Student: The target is a transcriptional regulator with an XRE-family HTH domain, from Hyphomicrobiales.

Its sequence, possibly one domain of the protein, is: MKSLKDWREGKGWNTQRLAEELGLDERSGAGTVWRWETGRSRPDADVVAKIAEITGGAVTAHDMHLTRLAFLQVKSPSAGVAA

The starting antibody Fv, numbered sequentially along each chain, is: VH: QVQLPESGPRLVKPSETLSLTCSVSGESINSGSEDWTWIRQHPGKGLEWIGNIFYDGDADYSPSLKTRLTISIDTSKNQFYLRLNSATAADTAVYYCARSKFRGDDDGYDGPAMDVWGQGTTVTVSS VL: DIVMTQSPLSLPVTPGEPASISCRSSQSSLDSNANRMRDWYLQKPGQSPQLLIYLVSERFSGVPDRFSGSGSGTYFTLKISRVEAEDVGVYYCMQDALFQITFGQGTKVEIK

All structures and binding effects here are predicted by computer rather than measured in a laboratory.

The first trial is VH F54R. Is predicted binding stronger or weaker?

Tutor: Much weaker. VH F54, in CDR-H2, rests against target R35, and with arginine there the antibody has no reliable placement. A ring can lie along an arginine side chain, whereas a second positive charge probably repels it.

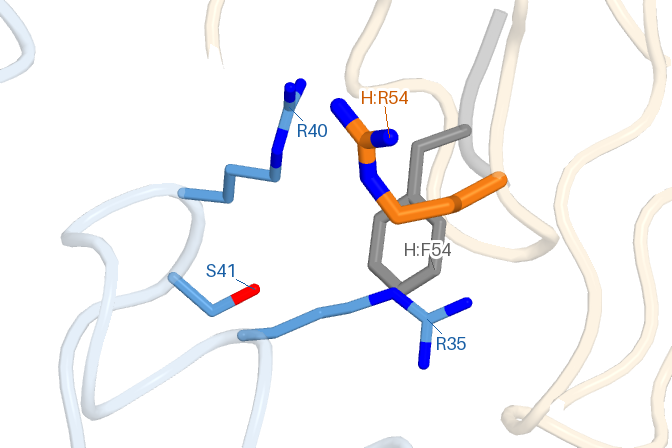
VH F54R near target R35, R40 and S41, with the old side chain gray, the new one orange and target residues blue. These views use one predicted model apiece and draw its polar contacts as dashes; the discussion ignores those that don't recur across predictions.

Student: Is VH F54Q expected to be worse at binding than the parent sequence, meaning the best design so far?

Tutor: Yes, worse, and again its placement is uncertain. Glutamine is neutral, so repulsion cannot be the whole story. Losing the ring against target R35 seems costly in itself, and VH F54 stays.

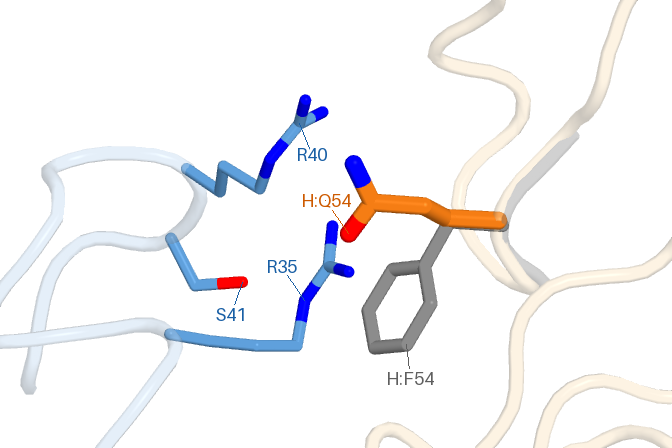
VH F54Q laid onto the earlier design's pose, with target R35, R40 and S41.

Student: Does VH D35Y bind the target less well in the predictions?

Tutor: No, about as well. This CDR-H1 aspartate forms a salt bridge with target R35, while tyrosine finds no lasting contact. Elsewhere, VH F54 gains contact with target W34 and VL N33 with target K5, but VH F102 loses target A30 and VL M37 loses target W34. The changes may offset each other, and the replacement is not kept.

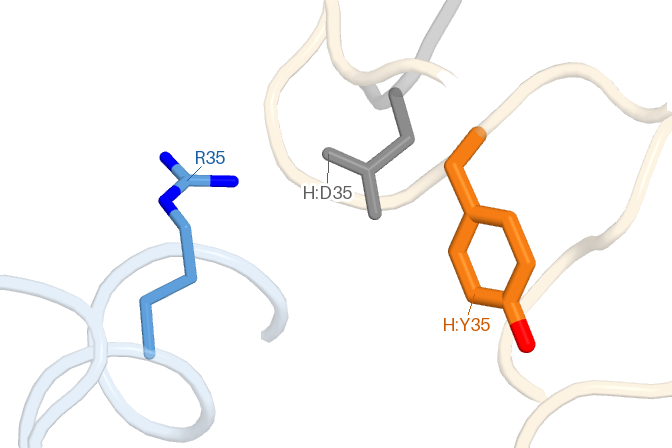
VH D35Y with target R35.

Student: How does VL N33D alter the modelled interaction?

Tutor: It leaves it essentially unaltered. The CDR-L1 asparagine only grazes target K5. Aspartate lies against that lysine and forms a salt bridge, but also sits near the negative target E9. Repulsion may cancel the attraction, and the parent sequence stands.

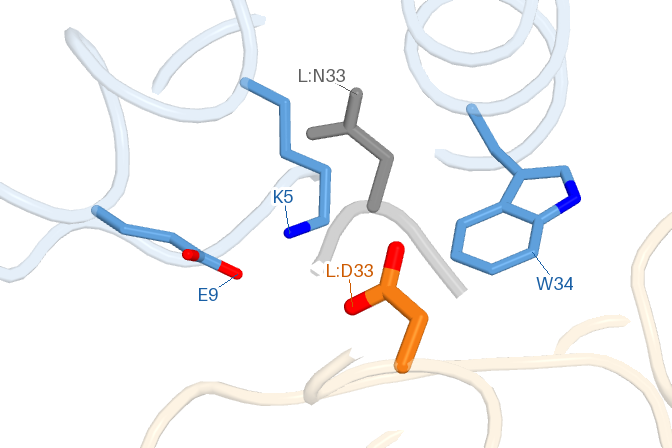
VL N33D with target K5, E9 and W34, the old binder laid onto the new pose.

Student: How would you rate VH S31Y for predicted binding?

Tutor: Neutral, most likely, so serine stays. Both side chains at this CDR-H1 position only brush target S28, so the larger one adds no real packing.

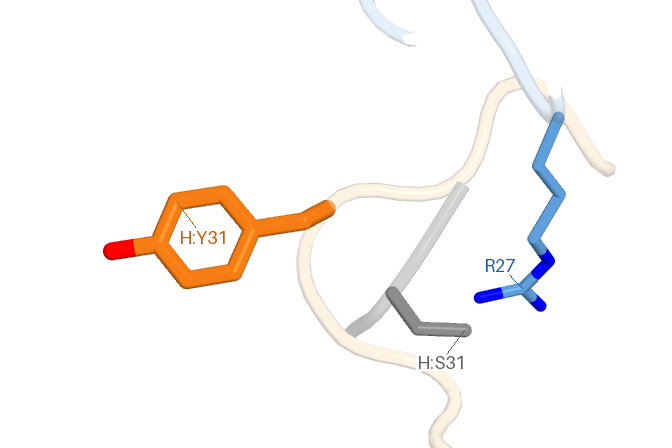
VH S31Y with target R27.

Student: Pick the word for the computed binding of VH D60N: stronger or weaker?

Tutor: Weaker. VH D60, in CDR-H2, forms salt bridges with target R40 and K75, and the variant has no dependable binding arrangement. Asparagine is nearly the same size but uncharged, which suggests that the negative charge matters. The aspartate is retained.

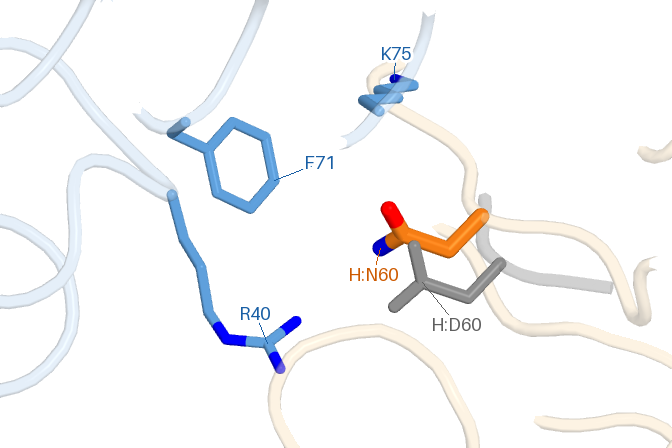
VH D60N with target R40, F71 and K75.

Student: Is VL L98Q predicted to be worse at binding than the parent sequence?

Tutor: No, they're comparable. This CDR-L3 leucine lies against target T38, and its backbone hydrogen-bonds to target R40. Glutamine loses the packing but keeps the backbone bond, so the leucine side chain seems to contribute little. The parent sequence is unchanged.

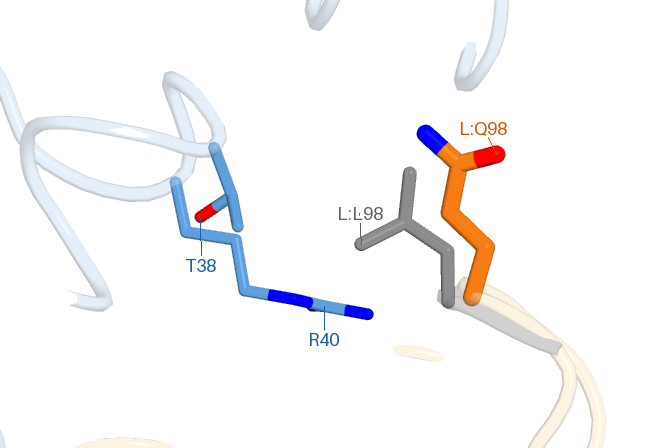
VL L98Q with target T38 and R40.

Student: Is VH G108Y expected to bind less well?

Tutor: Yes, less well, so glycine stays. VH G108, in CDR-H3, skims target R8 and N14, and the tyrosine variant cannot be placed with confidence. The ring may lack room, or the loop may need a backbone shape that glycine adopts more easily.

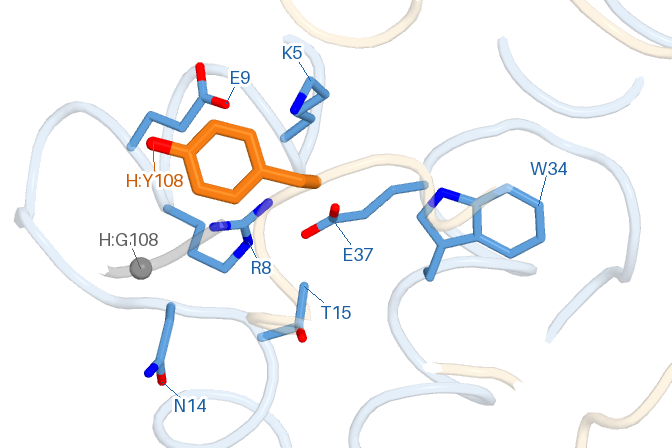
VH G108Y laid onto the earlier design's pose, with target residues including R8, N14, T15 and W34.

Student: State how VH P112F alters the predicted interaction.

Tutor: The interaction is enhanced. Proline at this CDR-H3 position already sits against target W34, and phenylalanine keeps the same partner. Its broad aromatic ring plausibly fits the tryptophan better. VH P112F becomes part of the parent sequence.

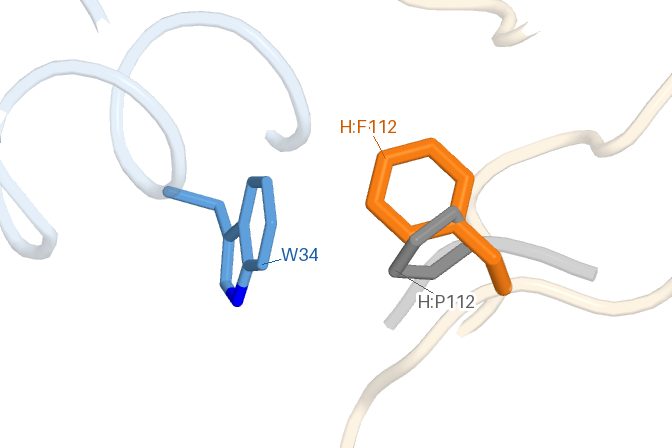
VH P112F with target W34.

Student: Rate VH F102L as a change to computed binding.

Tutor: Beneficial, most likely, and it is carried forward. In CDR-H3, phenylalanine contacts target T15, A30, G31 and W34, of which leucine keeps A30 and W34. The antibody also shifts: VH S33 gains hydrogen bonds to the backbone of target R27 and G31, and VH F54 meets target W34. VH K101 no longer sits near the like charge of target R27, although VH D35 loses its salt bridge to target R35. The smaller side chain may let the whole interface settle more favorably.

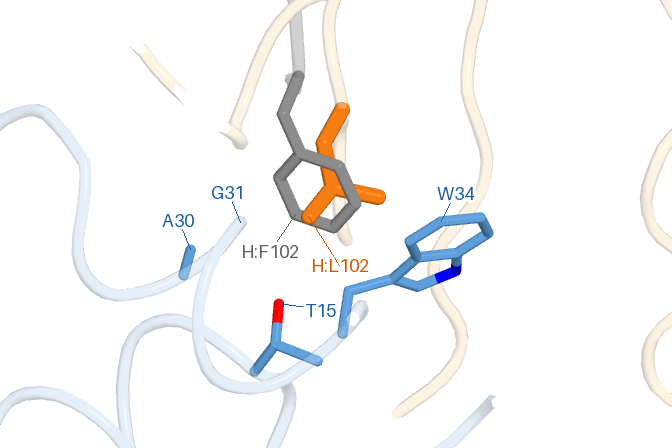
VH F102L with target T15, A30, G31 and W34.

Student: With VH Y109I, is modelled binding stronger or weaker?

Tutor: Weaker. This CDR-H3 tyrosine rests on target E9, which isoleucine hardly reaches. The shorter, branched side chain probably cannot cover the same surface, so tyrosine stays.

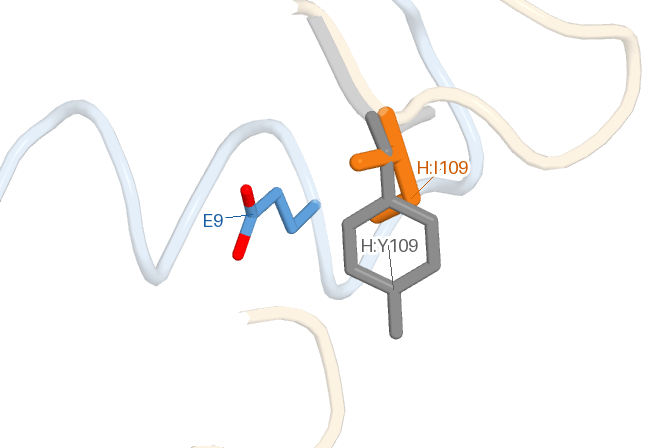
VH Y109I with target E9.

Student: Is VH F112M worse at binding than the parent sequence in the predictions?

Tutor: Yes, far worse. Methionine still contacts target W34, while the backbone of VH D105 loses a hydrogen bond to target N14. The contacts do not fully explain so large a drop, but a rigid ring may support the loop against the tryptophan better than a flexible chain. Phenylalanine stays.

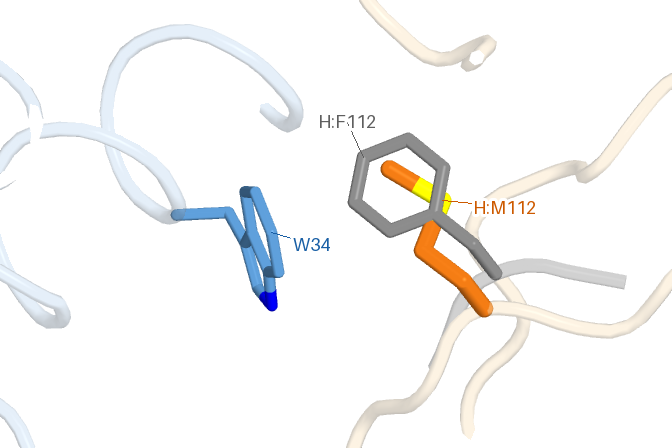
VH F112M with target W34.

Student: Is VH D110T predicted to bind less well?

Tutor: Yes, much less well. VH D110, in CDR-H3, forms a salt bridge with target R8, nestles against target N14 and T15, and hydrogen-bonds to both the backbone and side chain of that T15. With threonine, no convincing bound structure emerges. A neutral, branched side chain probably cannot sustain this network.

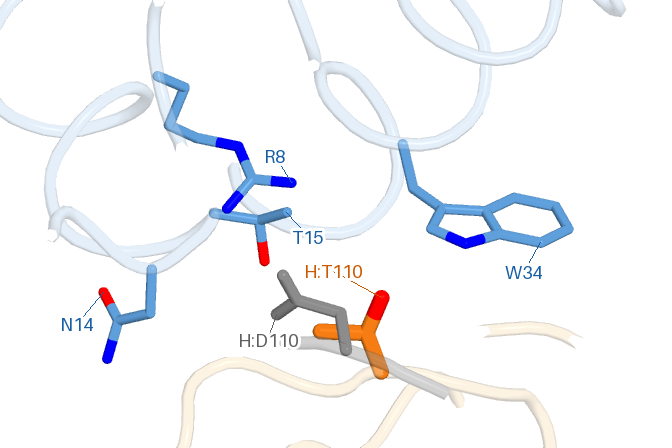
VH D110T with target R8, N14, T15 and W34.

Student: How does VH D110S alter the computed interaction?

Tutor: It is greatly diminished, and the antibody's position is again uncertain. Serine is unbranched, so threonine's branching is unlikely to be the main problem. The site seems to need a carboxylate, which can pair with target R8 while accepting hydrogen bonds from target T15. Aspartate stays.

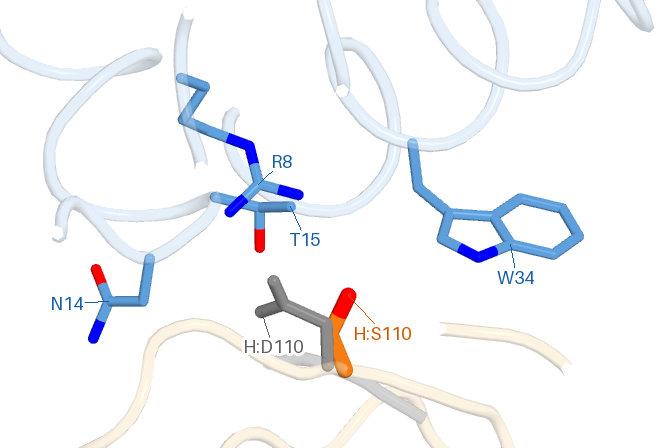
VH D110S with target R8, N14, T15 and W34.

Student: How do you rate VH G32A for expected binding?

Tutor: Beneficial, most likely. The CDR-H1 glycine makes only glancing contact with target S28, G31 and R35. Alanine settles against target G31, and neighboring VH S31 gains a hydrogen bond to target S28. Because the target's glycine has no side chain, it plausibly leaves room for a methyl group. VH G32A joins the parent sequence.

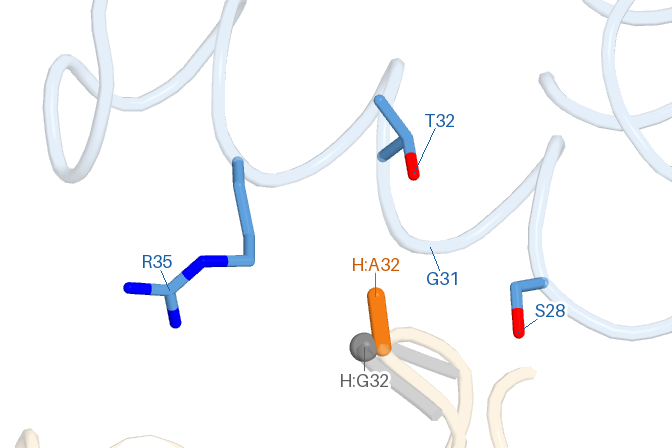
VH G32A with target S28, G31, T32 and R35.

Student: Which word fits the predicted binding of VH D60K: stronger or weaker?

Tutor: Weaker, by a wide margin, so it is not kept. The aspartate pairs with target R40 and K75, and the lysine variant has no trustworthy placement. Putting a positive charge beside those residues probably turns attraction into repulsion, consistent with the loss predicted for neutral asparagine.

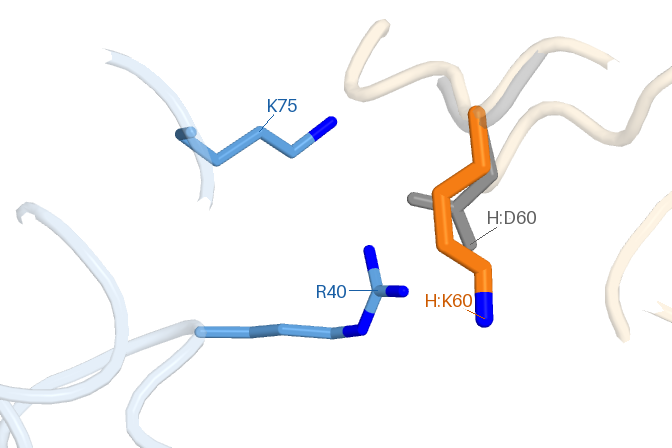
VH D60K laid onto the earlier design's pose, with target R40 and K75.

Student: Is VH D107Y modelled as worse at binding than the parent sequence?

Tutor: No, they're comparable. Aspartate and tyrosine at this CDR-H3 position both scarcely reach target G12, so neither charge nor size seems to matter much. The replacement is not adopted.

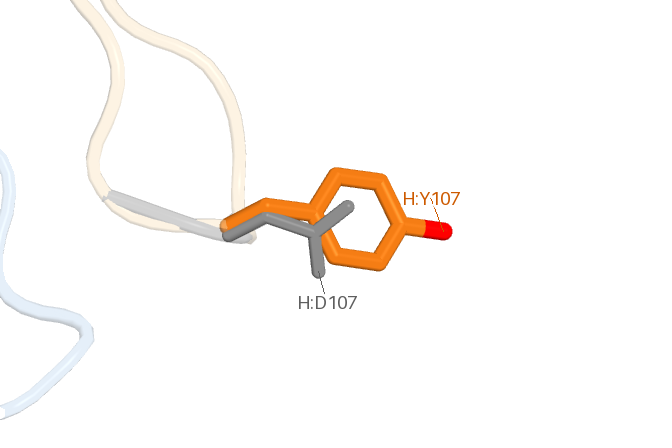
VH D107Y, with no target residue close enough to be drawn.

Student: Which design is best overall?

Tutor: The one carrying VH G32A, F102L and P112F. It is predicted to bind far better than the starting design, and its interface is modelled with confidence.

Its sequence is: VH: QVQLPESGPRLVKPSETLSLTCSVSGESINSASEDWTWIRQHPGKGLEWIGNIFYDGDADYSPSLKTRLTISIDTSKNQFYLRLNSATAADTAVYYCARSKLRGDDDGYDGFAMDVWGQGTTVTVSS VL: DIVMTQSPLSLPVTPGEPASISCRSSQSSLDSNANRMRDWYLQKPGQSPQLLIYLVSERFSGVPDRFSGSGSGTYFTLKISRVEAEDVGVYYCMQDALFQITFGQGTKVEIK

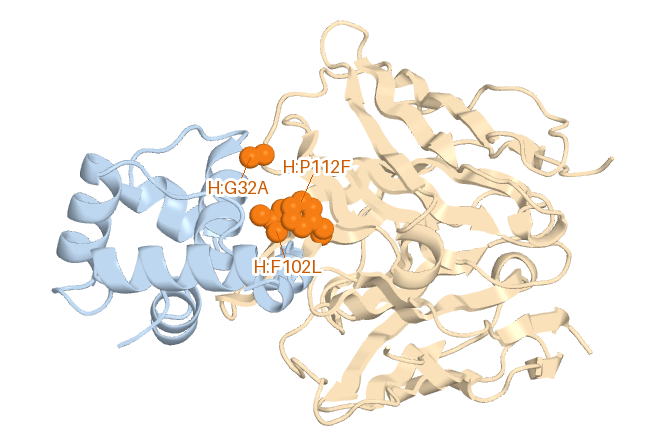
The whole final complex, with the target pale blue, the binder pale orange and side chains that differ from the start as orange spheres.

Student: What does this target want from a binder?

Tutor: The predictions favor acidic side chains facing its basic residues, above all VH D60 at target R40 and K75, and VH D110 at target R8 and T15. In the final model, VH E27 and E34 also pair with target R27, and VH D56 and D58 with target R35, though no trial tests them.

They favor aromatic rings at VH F54, which ends up against target W34 and R40, at VH Y109 against target E9, and at VH F112 against target W34. Around target A30 and G31, they prefer modest nonpolar side chains: leucine over phenylalanine at VH 102, and alanine over glycine at VH 32.

They argue against positive charge at VH 54 or 60, removing the charge at VH 60 or 110, giving up those rings, or putting a bulky residue in place of VH G108. Little is expected from tyrosines at the fringe, such as VH 31 and 107, or from a salt bridge that also brings like charges together, as at VL 33.